# Substitutions in a minibinder against Arenibacter dihydroorotase

The target is dihydroorotase from Arenibacter, possibly a single domain of it: MKTVLTALYFFLGITLLQASTTTNELDDLEVGSVLMIGSPSANLYEHIEVPRMNFIIKKGGIPNYKTLFQSKVIVSKMEVMPDGSKVVHLKRQNGKRFFNSHSYIKARLKEAIDTEELVRL

The starting design is an 89-residue minibinder: SEEYRRFMRRILRRILARLESVEFEDDEDEVEDDPNFYAERRALRTIQRLRRNGASEDAMLRVFIRTLHLYPGSAYYFALFLSDEEPEQ

Predicted complex (target, then binder):
């Protein structure tokens, strides 16, 4: 019986360790990470700071917001806010501007991932 | 009326001032849902081309007025183009 209990504790510890190490924590995301824009969590994206239509239009862009869905993006910058939260700059993976007007957009990293507005690849 | 044309000429001059800092790209292949957006965009590009070619202000005014006549909903997009909010520094 002692050998079986010891094996159980060992496997339980391995399982807890593996669960801790196999979760994709936000700490693994860094500048250069590739993500995909998912569905908005409401009528609009709440955690991706999508430019307002007038700013797009004033720059000569096209407010084709549906093109965001399933776009591949690269983290180009990561800012740590005073409260410890992270804001990322996202560029299109293909090097083109969002809406022909914006070279990057910002997102609140944790909230965007948690709501699947950003999706890990 | 003369009053209407004077008002529209004032708006056109604001459009021309804003167009000095804008370049349009021709590489959009995507379907747009709003013909009023396309009407406004086509008008802006035509006006910009006319100015570059030395056309009269009256020629540009005719494009602007005709666009508003054919696509009254384009007024919304002209207003967005002329908004006074600063986009960024």
């Amino acid at each position: 019986m002692k050998t079986v209990l010891t094996a159980l504790y060992f496997f339980l510890g391995i399982t807890l360790l593996q669960a801790s190490t196999t979760t994709n924590e936000l700490d693994d995301l860094e500048v250069g990470s590739v993500l995909m824009i998912g569905s908005p969590s409401a009528n609009l994206y709440e955690h991706i700071e999508v430019p307002r239509m007038n700013f797009i239009i004033k720059k000569g862009g096209i407010p084709n917001y549906k093109t965001l869905f399933q776009s591949k993006v690269i983290v180009s910058k990561m800012e740590v806010m005073p409260d410890g939260s992270k804001v990322v700059h996202l560029k299109r993976q293909n090097g083109k501007r969002f809406f022909n007007s914006h070279s990057y957009i910002k997102a609140r990293l944790k909230e965007a991932i948690d709501t699947e507005e950003l999706v890990r690849l | 009326s003369e009053e209407y044309r004077r008002f529209m000429r004032r708006i056109l001059r604001r459009i021309l001032a804003r167009l000095e800092s804008v370049e349009f790209e021709d590489d959009e292949d995507e379907v747009e849902d709003d013909p009023n957006f396309y009407a406004e965009r086509r008008a802006l590009r035509t006006i910009q081309r006319l100015r570059r070619n030395g056309a009269s202000e009256d020629a540009m005014l005719r494009v602007f007025i005709r666009t508003l006549h054919l696509y009254p909903g384009s007024a919304y997009y002209f207003a967005l183009f002329l908004s006074d909010e600063e986009p960024e520094q």

The site centres on a helical stretch of the target, M53 to K59, and the loop that follows it, with the basic residues R52 and R97 also within reach. The binder meets it with helices 2 and 4, a long acidic loop and its C-terminal tail. All structures and binding effects here are computed predictions, not measurements.

Each mutant is built on the best design so far and compared with it. Residues belong to the binder unless identified as the target's.

## R41->K and F81->L

We first assess R41->K with F81->L, and predicted binding is far weaker than that of the starting design. R41, on helix 2, hydrogen-bonds to the backbone of target G60 and G61, while F81, on helix 4, rests against target I57. The mutant cannot be placed reliably. Lysine may not reproduce arginine's spread of hydrogen-bond donors, and leucine offers less surface than phenylalanine.

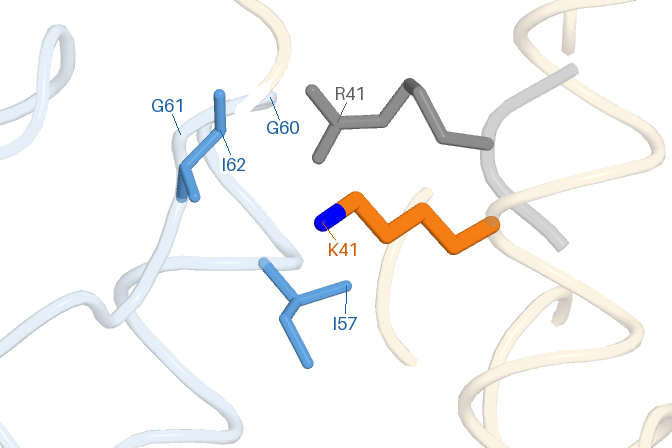
R41->K near target I57, G60, G61 and I62, with the old side chain gray, the new one orange and target residues blue. Only one of the repeated predictions is pictured each time, with dashes for its possible hydrogen bonds; the text follows the consensus of the predictions, so the two can differ.

## F24->I and E85->K

The F24->I, E85->K mutant is predicted to engage the target less strongly, and its position is uncertain. Loop residue F24 originally covers target G60. In the tail, E85 forms a salt bridge with target R52 and also contacts N54, F55 and K58. Reversing its charge beside an arginine plausibly turns attraction into repulsion.

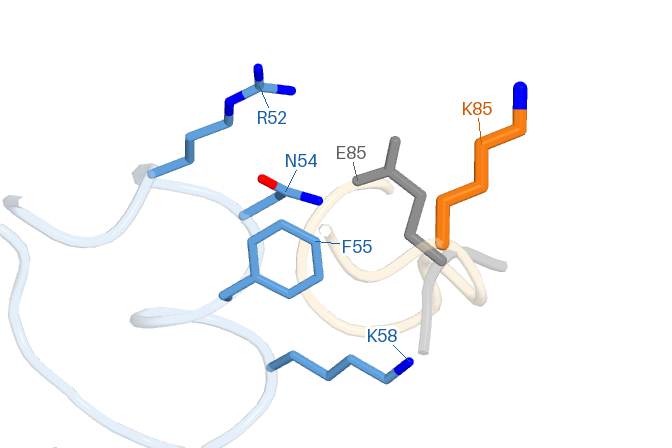
E85->K with target R52, N54, F55 and K58.

## Y76->V and L80->T

Helix 4 receives Y76->V and L80->T, and the computed outcome is a steep decline. Y76 only grazes target M53, but L80 nestles against target M53, N54 and I57. No dependable complex emerges. Threonine is probably too small and polar for this patch, and both new residues are beta-branched, which helices tend to disfavor.

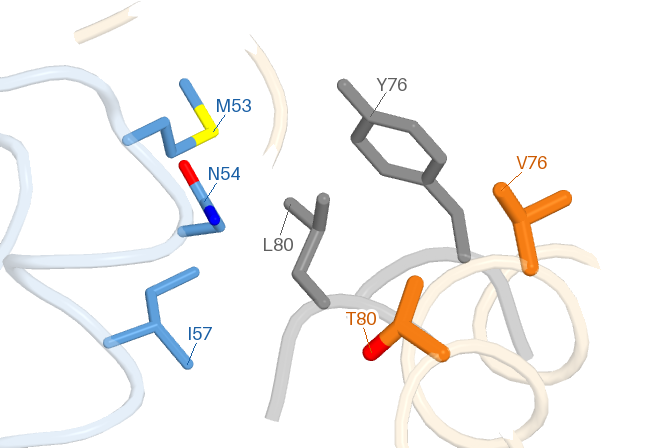
L80->T and Y76->V, overlaid on the earlier pose, with target M53, N54 and I57.

## E30->G and R41->Q

For E30->G with R41->Q, modelled binding is much weaker, with no clear binding arrangement. E30 starts out against target T67, and glycine removes its side chain and may loosen the loop. Glutamine, shorter than arginine and uncharged, may fail to reach the backbone of target G60 and G61.

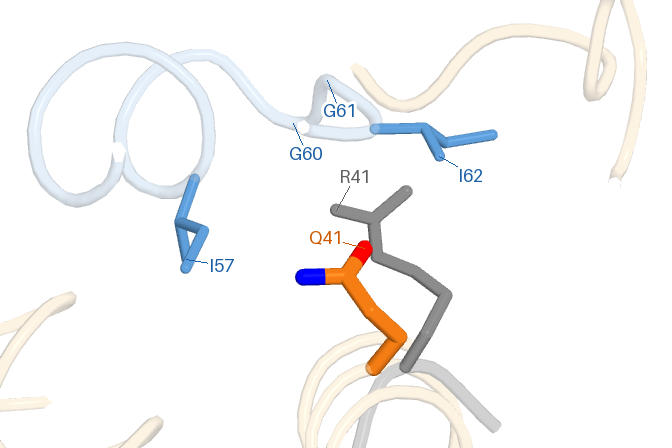
R41->Q with target I57, G60, G61 and I62.

## S83->Y and E85->Y

The S83->Y, E85->Y mutant is expected to engage the target far less strongly. Both original tail residues hydrogen-bond to target N54 and, through the backbone, to K58. The model finds no trustworthy fit for the mutant. Two bulky rings may crowd this polar network, and tyrosine cannot form a salt bridge with target R52.

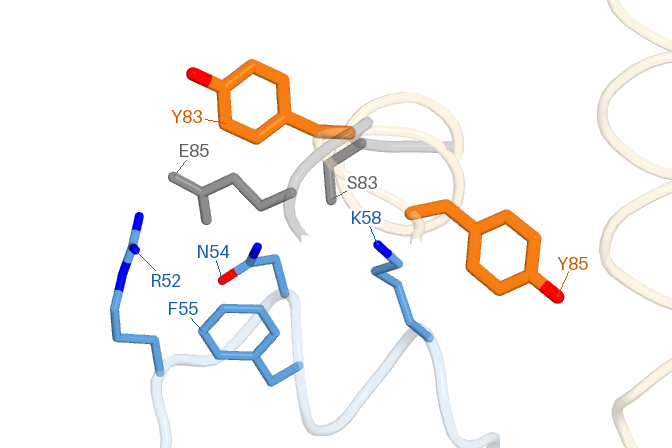
E85->Y and S83->Y, overlaid on the earlier pose, with target R52, N54, F55 and K58.

## E23->D and E32->Y

The long loop receives E23->D and E32->Y, and the predicted outcome is a large improvement. Position 23 brushes target K59 both before and after. E32 hardly reaches target I62 and N64, whereas Y32 packs against I62 and P63, and E25 gains a backbone hydrogen bond to target N100. An aromatic ring on nonpolar side chains is the likeliest explanation, although it is not tested alone. This becomes the best design so far.

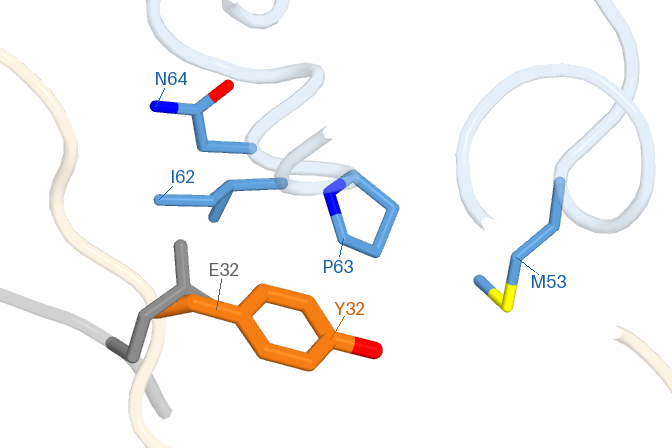
E32->Y with target M53, I62, P63 and N64.

## Y77->F and L80->I

With Y77->F and L80->I, predicted binding is far weaker than that of the best design so far, and the pose is unresolved. Y77 originally skims target M53 and I57, which L80 packs against. Isoleucine is as nonpolar as leucine, so shape may matter at position 80, but the missing hydroxyl of Y77 could equally be responsible.

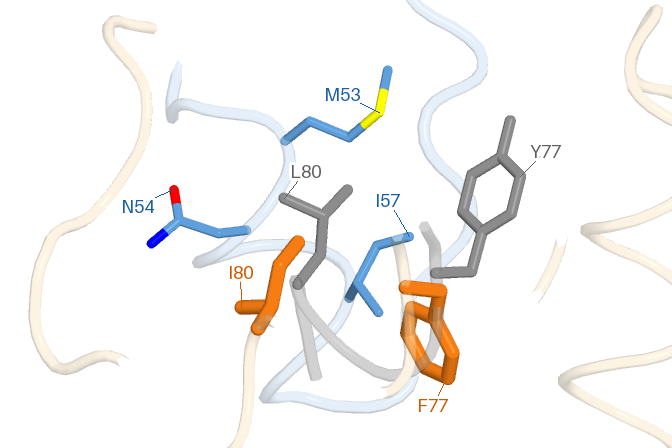
L80->I and Y77->F, overlaid on the earlier pose, with target M53, N54 and I57.

## D23->Y and F81->Q

The D23->Y, F81->Q mutant engages the target less strongly in the prediction. Position 23 trades a glancing contact with target K59 for one with G60. Q81 makes a backbone hydrogen bond to target K58 but gives up the packing on I57. The tail also rearranges: E86 picks up target F55 and H102, while E85 loses R52, F55 and K58. The new contacts apparently do not repay these losses.

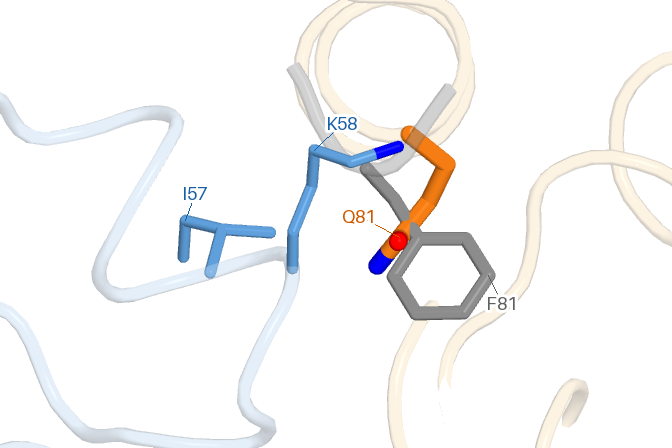
F81->Q with target I57 and K58.

## D27->N and S83->D

Next come D27->N and S83->D, and the computed outcome is an improvement. D27 lies against target N100, whereas N27 only brushes K96 and N100. D83 keeps the backbone hydrogen bond to target K58 and packs on N54 where serine hydrogen-bonded to it. R41 shifts its packing from target G60 to I62. The contacts show no obvious gain, though a negative charge near target K58 may help. Both substitutions are carried forward.

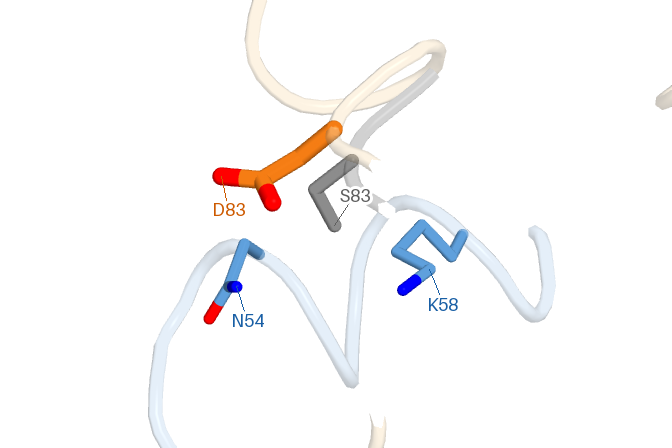
S83->D with target N54 and K58.

## V31->E and P87->E

For V31->E with P87->E, predicted binding is stronger than that of the best design so far. Loop position 31 goes from no stable contact to grazing target N64. E87 retains proline's packing on target F55 and adds a salt bridge with K59 and a hydrogen bond to H102, which probably explains much of the gain. Elsewhere, V22 and Y76 settle against target K59 and M53, R41 returns from I62 to G60, and E25 loses its bond to N100. This mutant is now the best design so far.

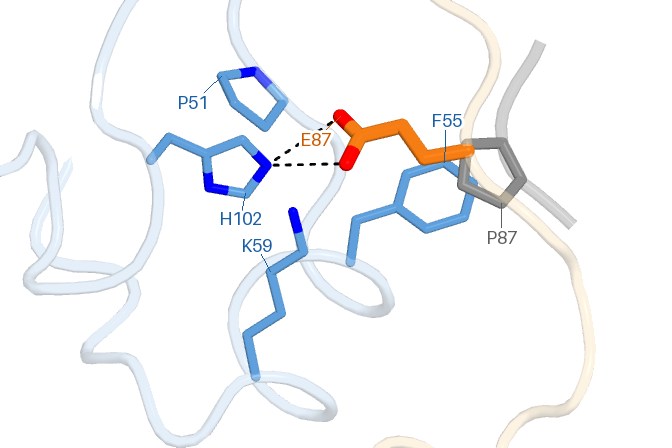
P87->E with target P51, F55, K59 and H102.

## A17->E and E25->D

The A17->E, E25->D mutant is predicted to engage the target about as strongly, and it is not kept. Position 17, on helix 1, makes no lasting contact in either form. The shorter D25 gives up the salt bridge with target R97 and merely skims R97 and N100, suggesting that this bridge contributes little.

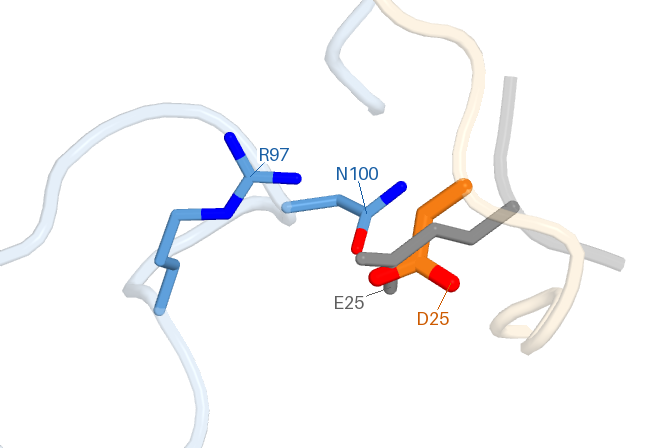
E25->D with target R97 and N100.

## V22->H and Q89->E

The substitutions V22->H and Q89->E bring essentially no change in modelled binding. H22 leans on target K59 as valine does. At the C-terminus, E89 loses glutamine's hydrogen bonds to target Y104 and K106. D29 gains a salt bridge with target R92 and R41 a bond to the backbone of I57, while F81 loses its packing and D83 its salt bridge with target K58. These changes may cancel, and the best design so far stands.

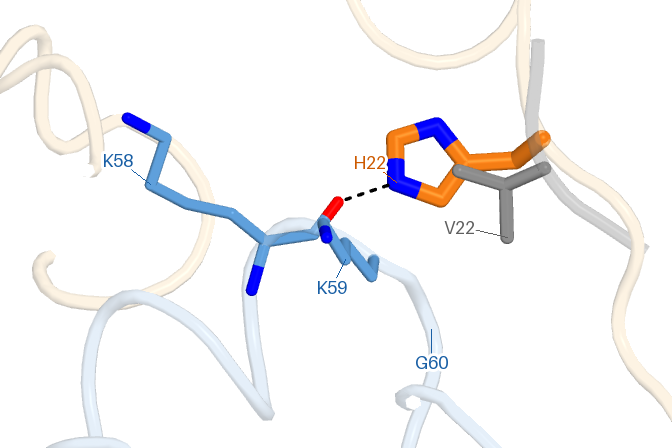
V22->H with target K58, K59 and G60.

## Y77->F and E86->S

With Y77->F and E86->S, predicted binding is much weaker, and no convincing complex forms. Y77 only grazes target M53 and I57, and E86 target F55, so the contacts do not explain the drop. Both mutants carrying Y77->F fare badly, hinting that the hydroxyl matters, perhaps to the binder's own structure.

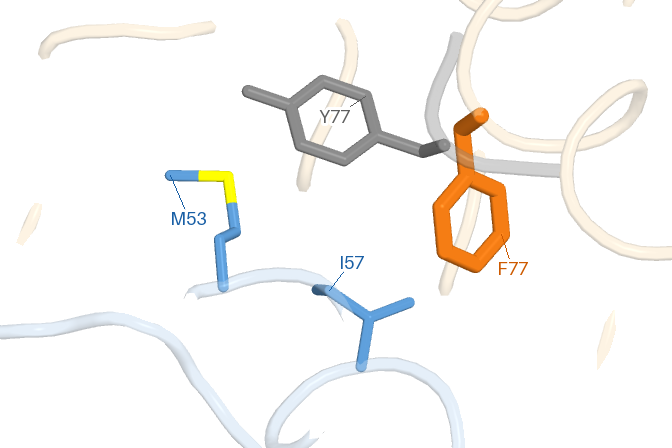
Y77->F, overlaid on the earlier pose, with target M53 and I57.

## E30->Y and L80->T

The E30->Y, L80->T mutant is computed to engage the target far less strongly and has no well-defined pose. In the best design so far, E30 lies against target I62, where a ring might not fit. L80->T again accompanies a large drop, which points toward lost leucine packing on target M53, N54 and I57.

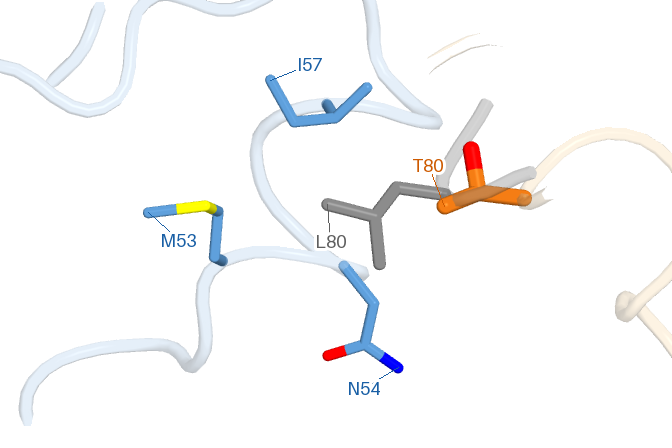
L80->T, overlaid on the earlier pose, with target M53, N54 and I57.

## E31->H and R41->G

Here the binder receives E31->H and R41->G, and the predicted outcome is a sharp decline, with its placement left in doubt. E31 has just a light contact with target N64 to lose. R41->G is the likelier cause, since it removes the side chain that bonds to target G60 and G61 and may destabilize helix 2.

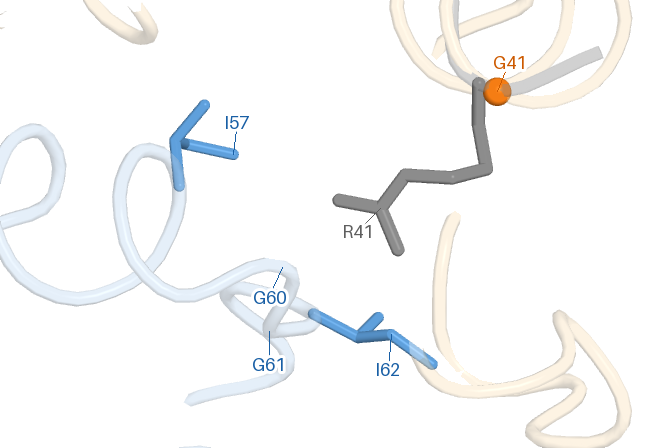
R41->G, overlaid on the earlier pose, with target I57, G60, G61 and I62.

## E25->Q and E28->Q

For E25->Q with E28->Q, expected binding is on par with that of the best design so far, which is retained. The loop loses its salt bridges with target R97 and R92. Q25 instead makes a backbone hydrogen bond to target N100, Q28 brushes K96, and Q89 loses its bond to target K106. These two charge pairs seem dispensable, perhaps because water competes for them.

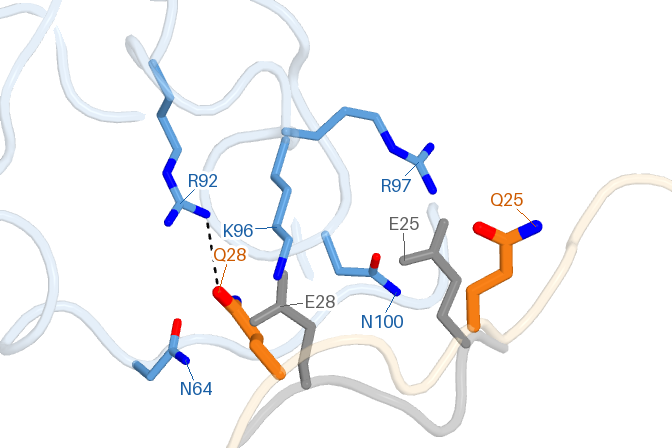
E28->Q and E25->Q with target N64, R92, K96, R97 and N100.

## E85->Y and E87->L

The E85->Y, E87->L mutant is predicted to engage the target much less strongly. The two glutamates tie the tail to target R52, N54, F55, K58, K59 and H102, and neither replacement holds a stable contact. Y76, F81 and D83 also lose packing, while new bonds from E25 to target N100 and D29 to target R92 do not compensate. The tail appears to need its acidic groups on this basic surface.

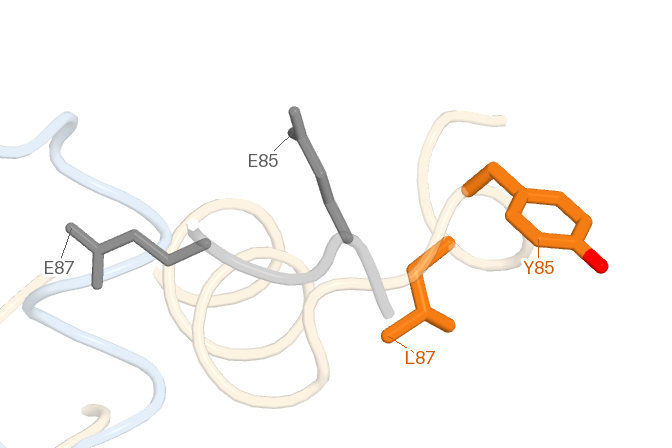
E85->Y and E87->L, with the old binder overlaid on the new pose and no target residue close enough to draw.

## E25->V and L80->R

The substitutions E25->V and L80->R produce a large decline in computed binding. V25 loses touch with target R97, but other mutants tolerate losing that bridge, so suspicion falls on R80. It puts a long, charged side chain on a largely nonpolar patch and only skims target L44 and P51 through N54. The binder shifts, breaking the contacts of V22 with target K59, F37 with I57, and R41 with the G60 backbone.

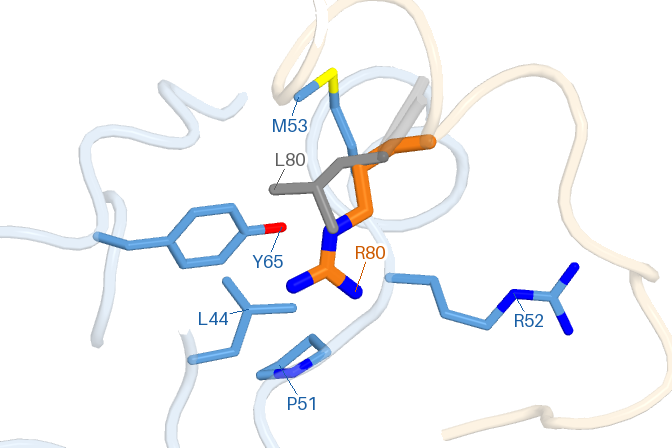
L80->R, with the old binder overlaid on the new pose, near target L44, P51, R52, M53 and Y65.

## What this target wants from a binder

The best design overall carries E23->D, D27->N, V31->E, E32->Y, S83->D and P87->E: SEEYRRFMRRILRRILARLESVDFEDNEDEEYDDPNFYAERRALRTIQRLRRNGASEDAMLRVFIRTLHLYPGSAYYFALFLDDEEEEQ

Its interface is modelled with confidence, and its predicted binding is far stronger than that of the starting design.

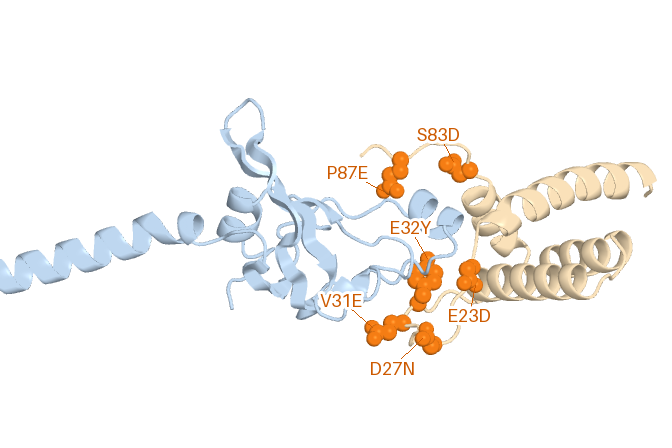
The final complex, with the target pale blue, the binder pale orange and side chains that differ from the start as orange spheres.

Because substitutions come in pairs, single-position preferences are inferences. The predictions favor nonpolar cover for target M53, I57, I62 and P63, supplied by leucine at 80 and aromatic rings at 32, 37, 76 and 81. They favor arginine at 41, bonding to the backbone of target G60 and G61, and keeping tyrosine at 77. They also favor an acidic tail, with D83, E85 and E87 pairing with target K58, R52 and K59 respectively.

The predictions argue against replacing R41, even with lysine, against beta-branched or charged residues at 80, and against basic or aromatic residues at 85. Positions 17, 22, 25, 28 and 89 look more forgiving, so the long loop's salt bridges seem to matter less than those of the tail.